# Changing an antibody interface against an Oligoflexus antitoxin

The target was an MbcA/ParS/Xre antitoxin family protein from Oligoflexus.

Target sequence: MPNITAPSINQKERDRILTQAVLKAAGILALSQNDLSQIIGESEATMSRTFQGARTIRERSKEGELAVMLIRAFRSLDAIVGGKEQAIRHWFHTSNRHMGEMVPAELVKSVEGLSHVCAYLDAMRGKI

Starting antibody Fv, numbered sequentially along each chain: VH: QVQLQQSGPELVRPGASVKISCKASGYTFLNSMTNWVKQRPGQGLEWIGWISEFYGVTKYNEKFKGKATLTVDKSSSTAFMQLSSLTSEDSAVYFCATHYFGTGDYWGQGTTVTVSS VL: DIVMTQAAFSNPVTLGTSASISCRSSKSLLGPFNINFVYWYLQRPGQSPQLLIYRNSNRFSGVPDRFSGSGSGTDFALRISRVEAEDVGVYYCGQDGEHPDTFGTGTKLELK

Predicted starting complex, target first:
């Protein structure tokens, strides 16, 4: 039982906040449990427990890093379209000519694709 | 800084093939799209196609299907365009250009291809 | 194919004055996020094209602020506010909003 001091408590709260944020983003992006499991590298069973509140995503893990990246992409897209959820879903699920005619929702299922979607949206957000 | 260095001028006979190279340096990620553009003497610009290794997609202007073949060697950060069955109509300067997620592009210096008998 | 129409020559300009180069597309270039997918290039004699303006209104790195792009939909313009001798060349508009990518025929900027 080593070191369950204030840093451990703070980390558990960050993990909870991260988990709630990524689940909310996935809902608005119209990503299924299976989609999200592929994006952050969890089994469907583990993702089901996460959706039910029986598990949190650890911020300081590979899956946590991917969850943060997905949240960043969502927040960039949300800022660009002014919170219009229908516009968010439409763009995210429509092929994009400037990303090799690939669909962003499929691109985010790999680390490199997720990185490209983040970079694309960051570039678009900076040009208003 | 991104630089695109193209292979040198080519003097070739009709019916031959030529392969032009375009080497990227200065941290150019080959996960961008490499475009190829033709310019005949005293004429405007004509888009040939683009290739992306990352996306696994190659797109051609229909006018150049069967004439141009685009490839990439990831290990050397080099894109290639092969032109086949050359005629005098293929005498031109050929440019490569990269495209970075809608933030701009960089152009190579051009490769002159001269088809003569 | 989207046709990009440019006049072959601009009105001749005096050094230090403004120039405007027009480009008209056969279809709207307005895409997602209200972005117009039009680009402006300068080709000086004997050189490759160089990007000046991307996505209608954004200056590429190193481009002087005397260059600006405007317009929407099908009608676009490149403005050069204080023409310098080095601005002489052919200006192309281009689009990547619809396959195949296309360029205008070019507008030659001439000095009086």

All structures and binding outcomes here came from a prediction model, and none was measured.

## Candidate 1

Heavy-chain F54E and Y55F together sharply reduced predicted binding. In the parent, here the starting design, F54 lay against target E112 and H116, while Y55 touched target M99, G100, M102 and L107 and hydrogen-bonded to H116. The candidate could not be placed reliably. A glutamate near target E112 may have been repelled, but its effect could not be separated from losing the tyrosine hydroxyl.

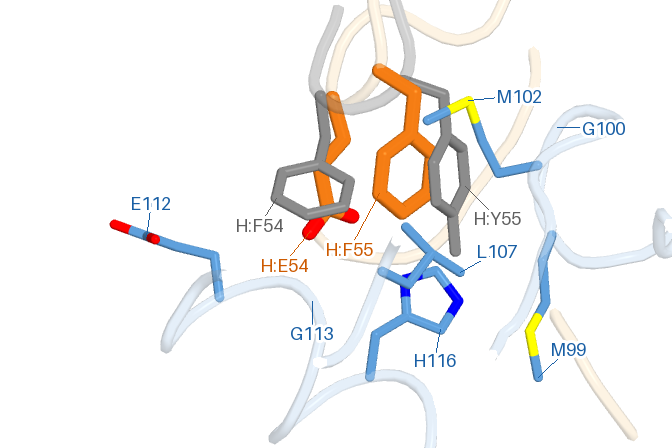
Heavy-chain F54E and Y55F near target M99, M102, E112 and H116, with old side chains gray, new ones orange and target residues blue. Throughout, dashed lines are the polar contacts of just the one model drawn; the text goes by what most predictions agree on, which may be fewer bonds.

## Candidate 2

With heavy-chain F54L and light-chain D96I, the design ranked far worse than the parent. Light-chain D96 had made backbone hydrogen bonds with target R97 and H98, plus a side-chain bond to H98 that isoleucine cannot form. Leucine removed the ring beside target H116. Without a dependable pose, either loss remained a possible cause.

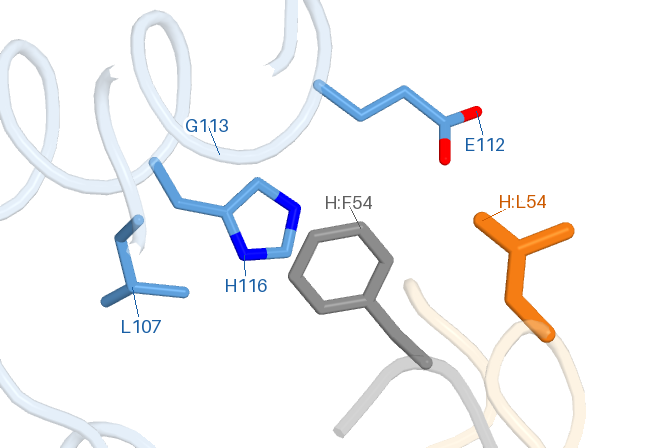
Heavy-chain F54L, overlaid on the parent's pose, beside target L107, E112 and H116.

## Candidate 3

Heavy-chain V57K and light-chain F37W were favored by the calculation. Heavy-chain V57 had only grazed target G100, whereas the longer lysine reached M102. The light-chain tryptophan kept phenylalanine's contact with target H98 and added M124. Both larger side chains plausibly helped by covering nonpolar methionine surface, and this candidate became the parent.

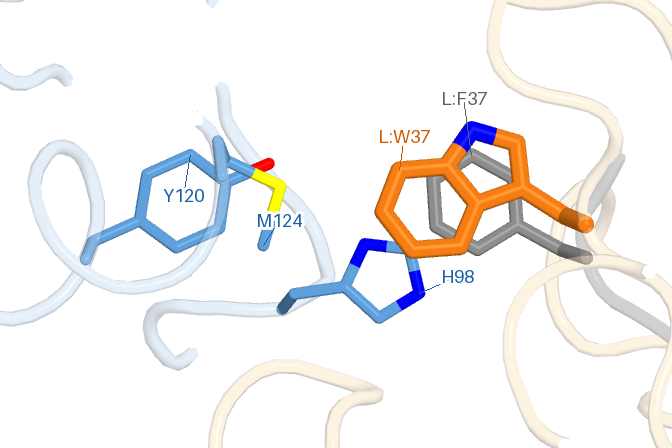
Light-chain F37W with target H98, Y120 and M124.

## Candidate 4

After heavy-chain Y55E and light-chain S57Y, computed binding went down steeply. Heavy-chain Y55 had rested on target M99, G100, M102 and L107, a largely nonpolar patch where burying a carboxylate would probably be costly. Light-chain S57 had made no consistent target contact, though added bulk there could also have mattered. No trustworthy pose emerged to settle it.

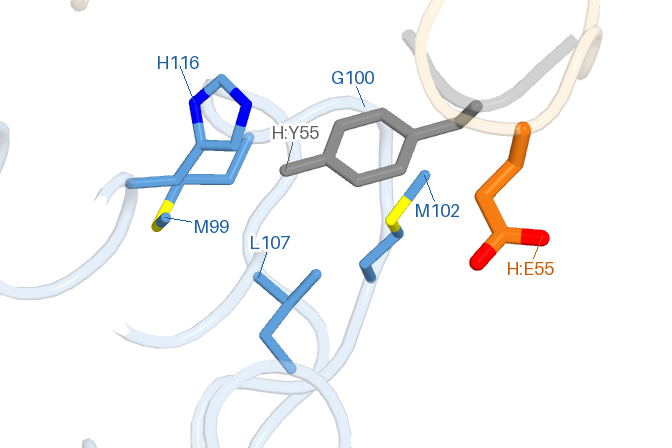
Heavy-chain Y55E near target M99, G100, M102 and L107.

## Candidate 5

The pairing of heavy-chain K57D and light-chain F33M was strongly disfavored by the calculation. Light-chain F33 had sat among target L77, I80, V81, W91 and M124, a hydrophobic pocket that flexible methionine might fill less well. Heavy-chain K57D shortened the side chain touching target M102 and reversed its charge. The new pose was too uncertain to assign the loss to either.

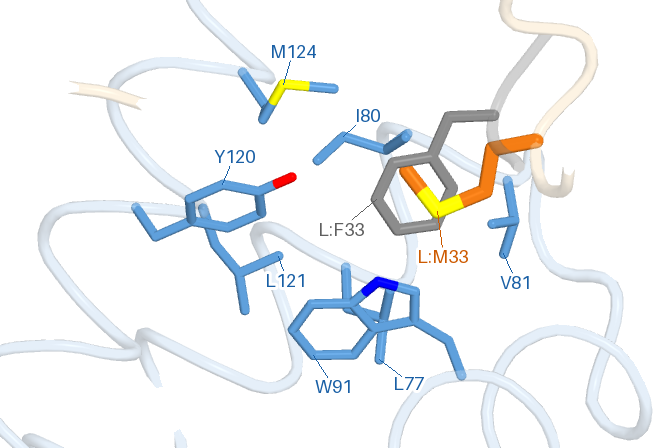
Light-chain F33M with target L77, I80, V81, W91 and M124.

## Candidate 6

Heavy-chain G102P with light-chain G97S ranked worse than the parent. The serine gained a backbone hydrogen bond to target R97, but light-chain D96 lost its own, and light-chain D101 lost its salt bridge to the same arginine. The proline merely brushed target A123, where glycine had brushed H98. Replacing flexible glycines may have disturbed the loops enough to outweigh the new bond.

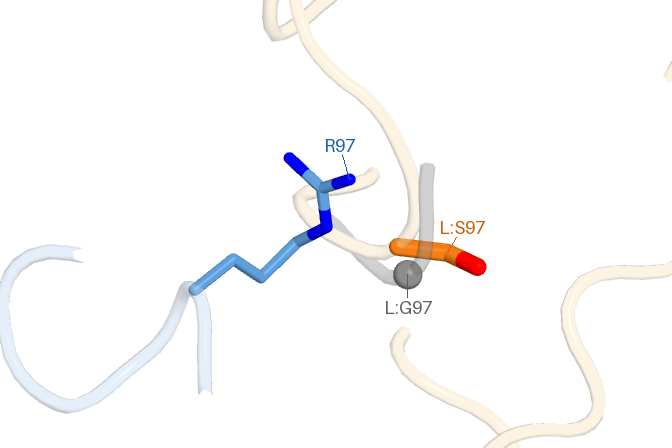
Light-chain G97S beside target R97.

## Candidate 7

Heavy-chain K57L and F101K gave a design far inferior by the score. Heavy-chain F101 had nestled against target M99, H116, A119 and Y120, so lysine probably brought a charge to a surface better suited to a ring. The lysine touching target M102 was replaced too, and the model found no convincing arrangement of the complex.

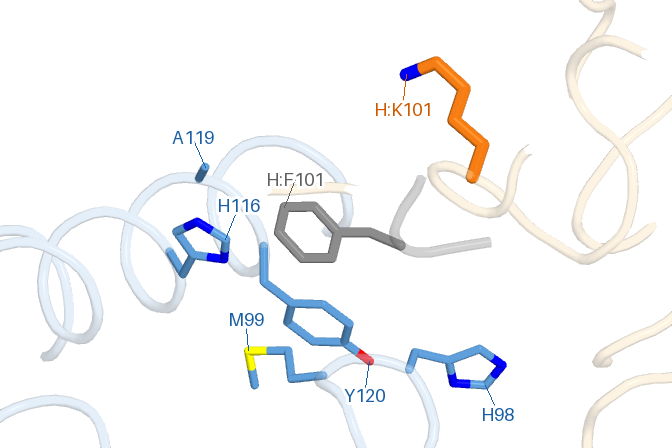
Heavy-chain F101K, overlaid on the parent's pose, near target M99, H116, A119 and Y120.

## Candidate 8

With heavy-chain H99E and light-chain P32F, predicted binding improved. Light-chain P32 had scarcely reached target W91, but phenylalanine lay against H90, W91 and T94. The heavy-chain glutamate only skimmed target H98, where histidine had made no steady contact, and heavy-chain Y55 lost target L107. The added aromatic packing seemed the likelier benefit, though it was not tested alone. Both changes were carried into the new parent.

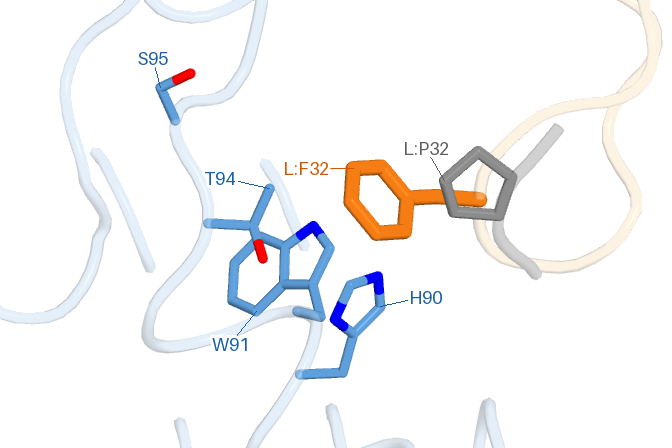
Light-chain P32F with target H90, W91, T94 and S95.

## Candidate 9

Heavy-chain G102Y and light-chain H99N lowered computed binding. The tyrosine hydrogen-bonded to target H116 and touched Y120, while the asparagine gave up faint contacts with target R97 and E101. Other contacts appeared elsewhere, but heavy-chain K57 lost the hydrogen bond it made in this parent to the target G100 backbone, and light-chain F33 lost target L121. Fitting a bulky ring in place of glycine may have shifted the surrounding interface.

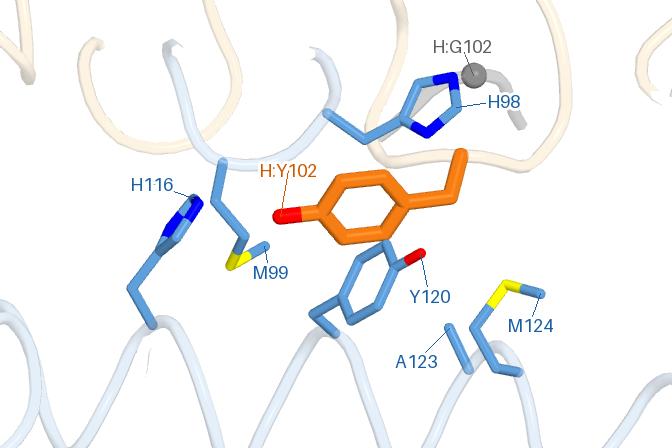
Heavy-chain G102Y near target H98, H116 and Y120.

## Candidate 10

Heavy-chain Y55M and light-chain D96I left predicted binding essentially unchanged, and the parent was kept. Methionine retained only target M102 among tyrosine's partners, and isoleucine traded hydrogen bonds to target H98 for packing against R97. New contacts from heavy-chain M33, N35 and W50, to target H98, R97 and E101 respectively, may have compensated. Tolerance of D96I here cast suspicion on heavy-chain F54L in candidate 2, although the parents differed.

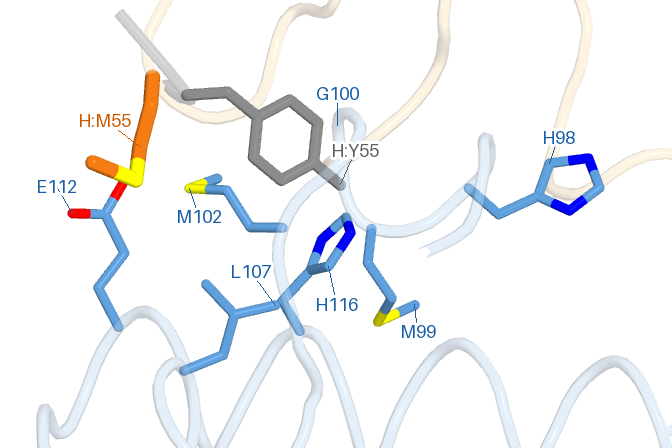
Heavy-chain Y55M with target M99, G100, M102 and H116.

## Candidate 11

Light-chain F33L and R55V were disfavored by the calculation. Leucine kept target I80, W91 and M124 and added Y120, but no longer reached L77, V81 or L121. Valine lost the arginine's contact with target M124. Both shorter side chains apparently left hydrophobic surface less well covered, despite some added heavy-chain contacts.

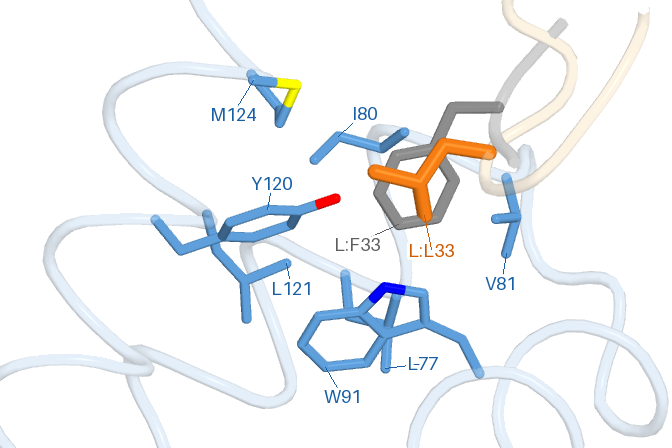
Light-chain F33L among target L77, I80, V81, W91, L121 and M124.

## Candidate 12

Heavy-chain E99H, a reversion, and light-chain I35F ranked about level with the parent and were not retained. The phenylalanine met target M124 more fully than isoleucine had, while light-chain F33 exchanged target L121 for Y120. Histidine, like glutamate, only grazed target H98. This was consistent with light-chain P32F having driven the gain in candidate 8, though the present changes could have offset each other.

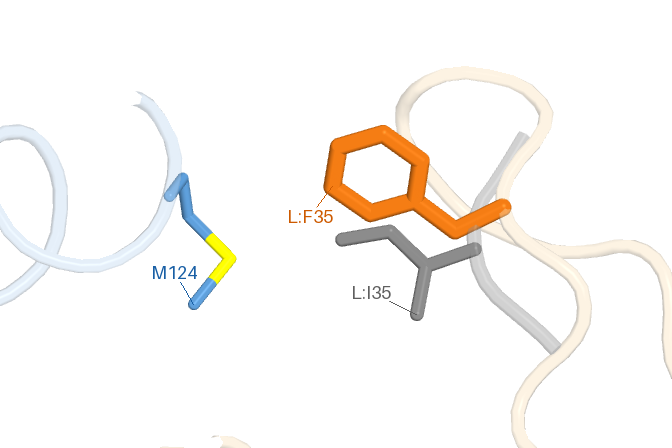
Light-chain I35F beside target M124.

## Candidate 13

Heavy-chain W50S and F54K greatly reduced predicted binding. Lysine formed a salt bridge with target E112 but lost the ring's contact with H116. Serine lost tryptophan's contact with target G100, heavy-chain Y55 came away from target M99 and G100, and heavy-chain K57 lost its hydrogen bond there. A complementary charge seemingly could not make up for the lost packing and the loosened hold on this loop.

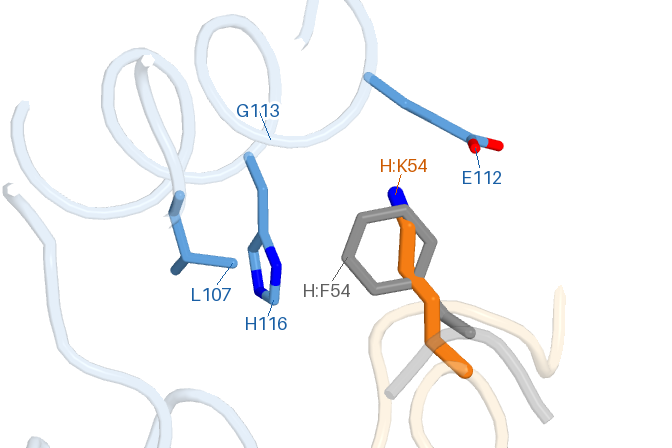
Heavy-chain F54K near target L107, E112 and H116.

## Candidate 14

Heavy-chain F101Q with light-chain D96S was inferior by the score. Glutamine kept target Y120 but lost M99, H116 and A119. Serine made backbone hydrogen bonds with target R97 and H98 but lacked aspartate's side-chain bond. Since candidate 10 had tolerated losing that aspartate, the missing ring was the more probable cause.

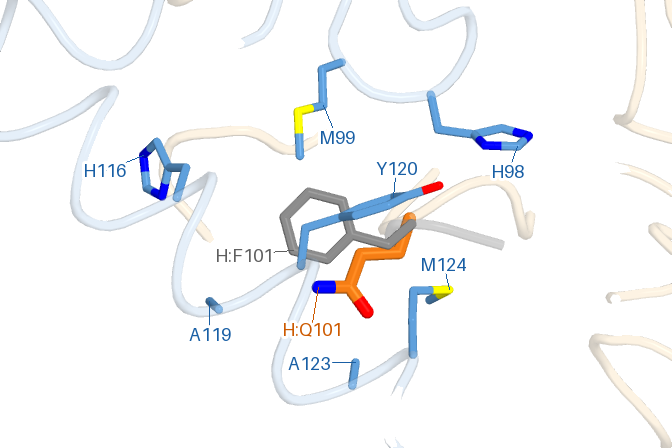
Heavy-chain F101Q with target M99, H116, A119 and Y120.

## The final design and what the predictions favored

Candidate 8 was the best design and ranked far better than the start. It carried heavy-chain V57K and H99E and light-chain P32F and F37W.

Final sequence: VH: QVQLQQSGPELVRPGASVKISCKASGYTFLNSMTNWVKQRPGQGLEWIGWISEFYGKTKYNEKFKGKATLTVDKSSSTAFMQLSSLTSEDSAVYFCATEYFGTGDYWGQGTTVTVSS VL: DIVMTQAAFSNPVTLGTSASISCRSSKSLLGFFNINWVYWYLQRPGQSPQLLIYRNSNRFSGVPDRFSGSGSGTDFALRISRVEAEDVGVYYCGQDGEHPDTFGTGTKLELK

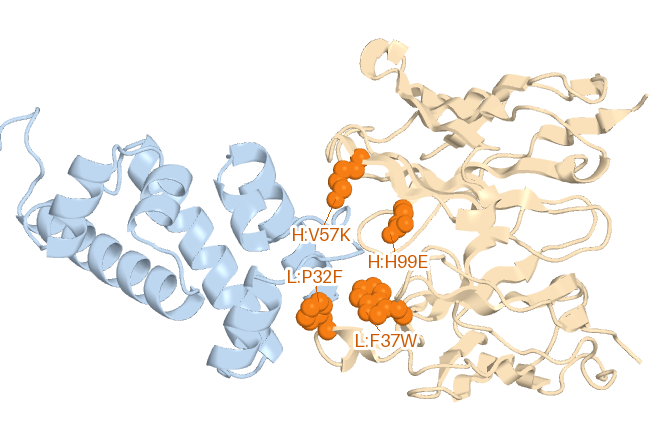
The final complex, with the target pale blue, the binder pale orange and side chains that differ from the start as orange spheres.

Because changes came in pairs, preferences at single positions remained inferences. Above all, the predictions favored aromatic rings against the target's helices: light-chain F33 in the pocket around target I80 and W91, heavy-chain F101 against target A119 and Y120, and heavy-chain F54 against target E112 and H116. Light-chain F32 extended this coverage to target H90 and T94, and light-chain W37 spanned target H98 and M124.

Along the target loop from R97 to M102, the favored design combined packing from heavy-chain W50 and Y55 with polar contacts. Heavy-chain K57 bonded to the target G100 backbone, heavy-chain K59 paired with target E101, and light-chain D96 and G97 bonded to target H98 and R97. Heavy-chain Y55M and light-chain D96I were tolerated together, suggesting some latitude there.

The predictions argued against exchanging the three original phenylalanine anchors for aliphatic, polar or charged side chains, and against proline or tyrosine at heavy-chain G102. They favored extending packing while preserving those rings over gaining a hydrogen bond or salt bridge at the expense of neighboring contacts.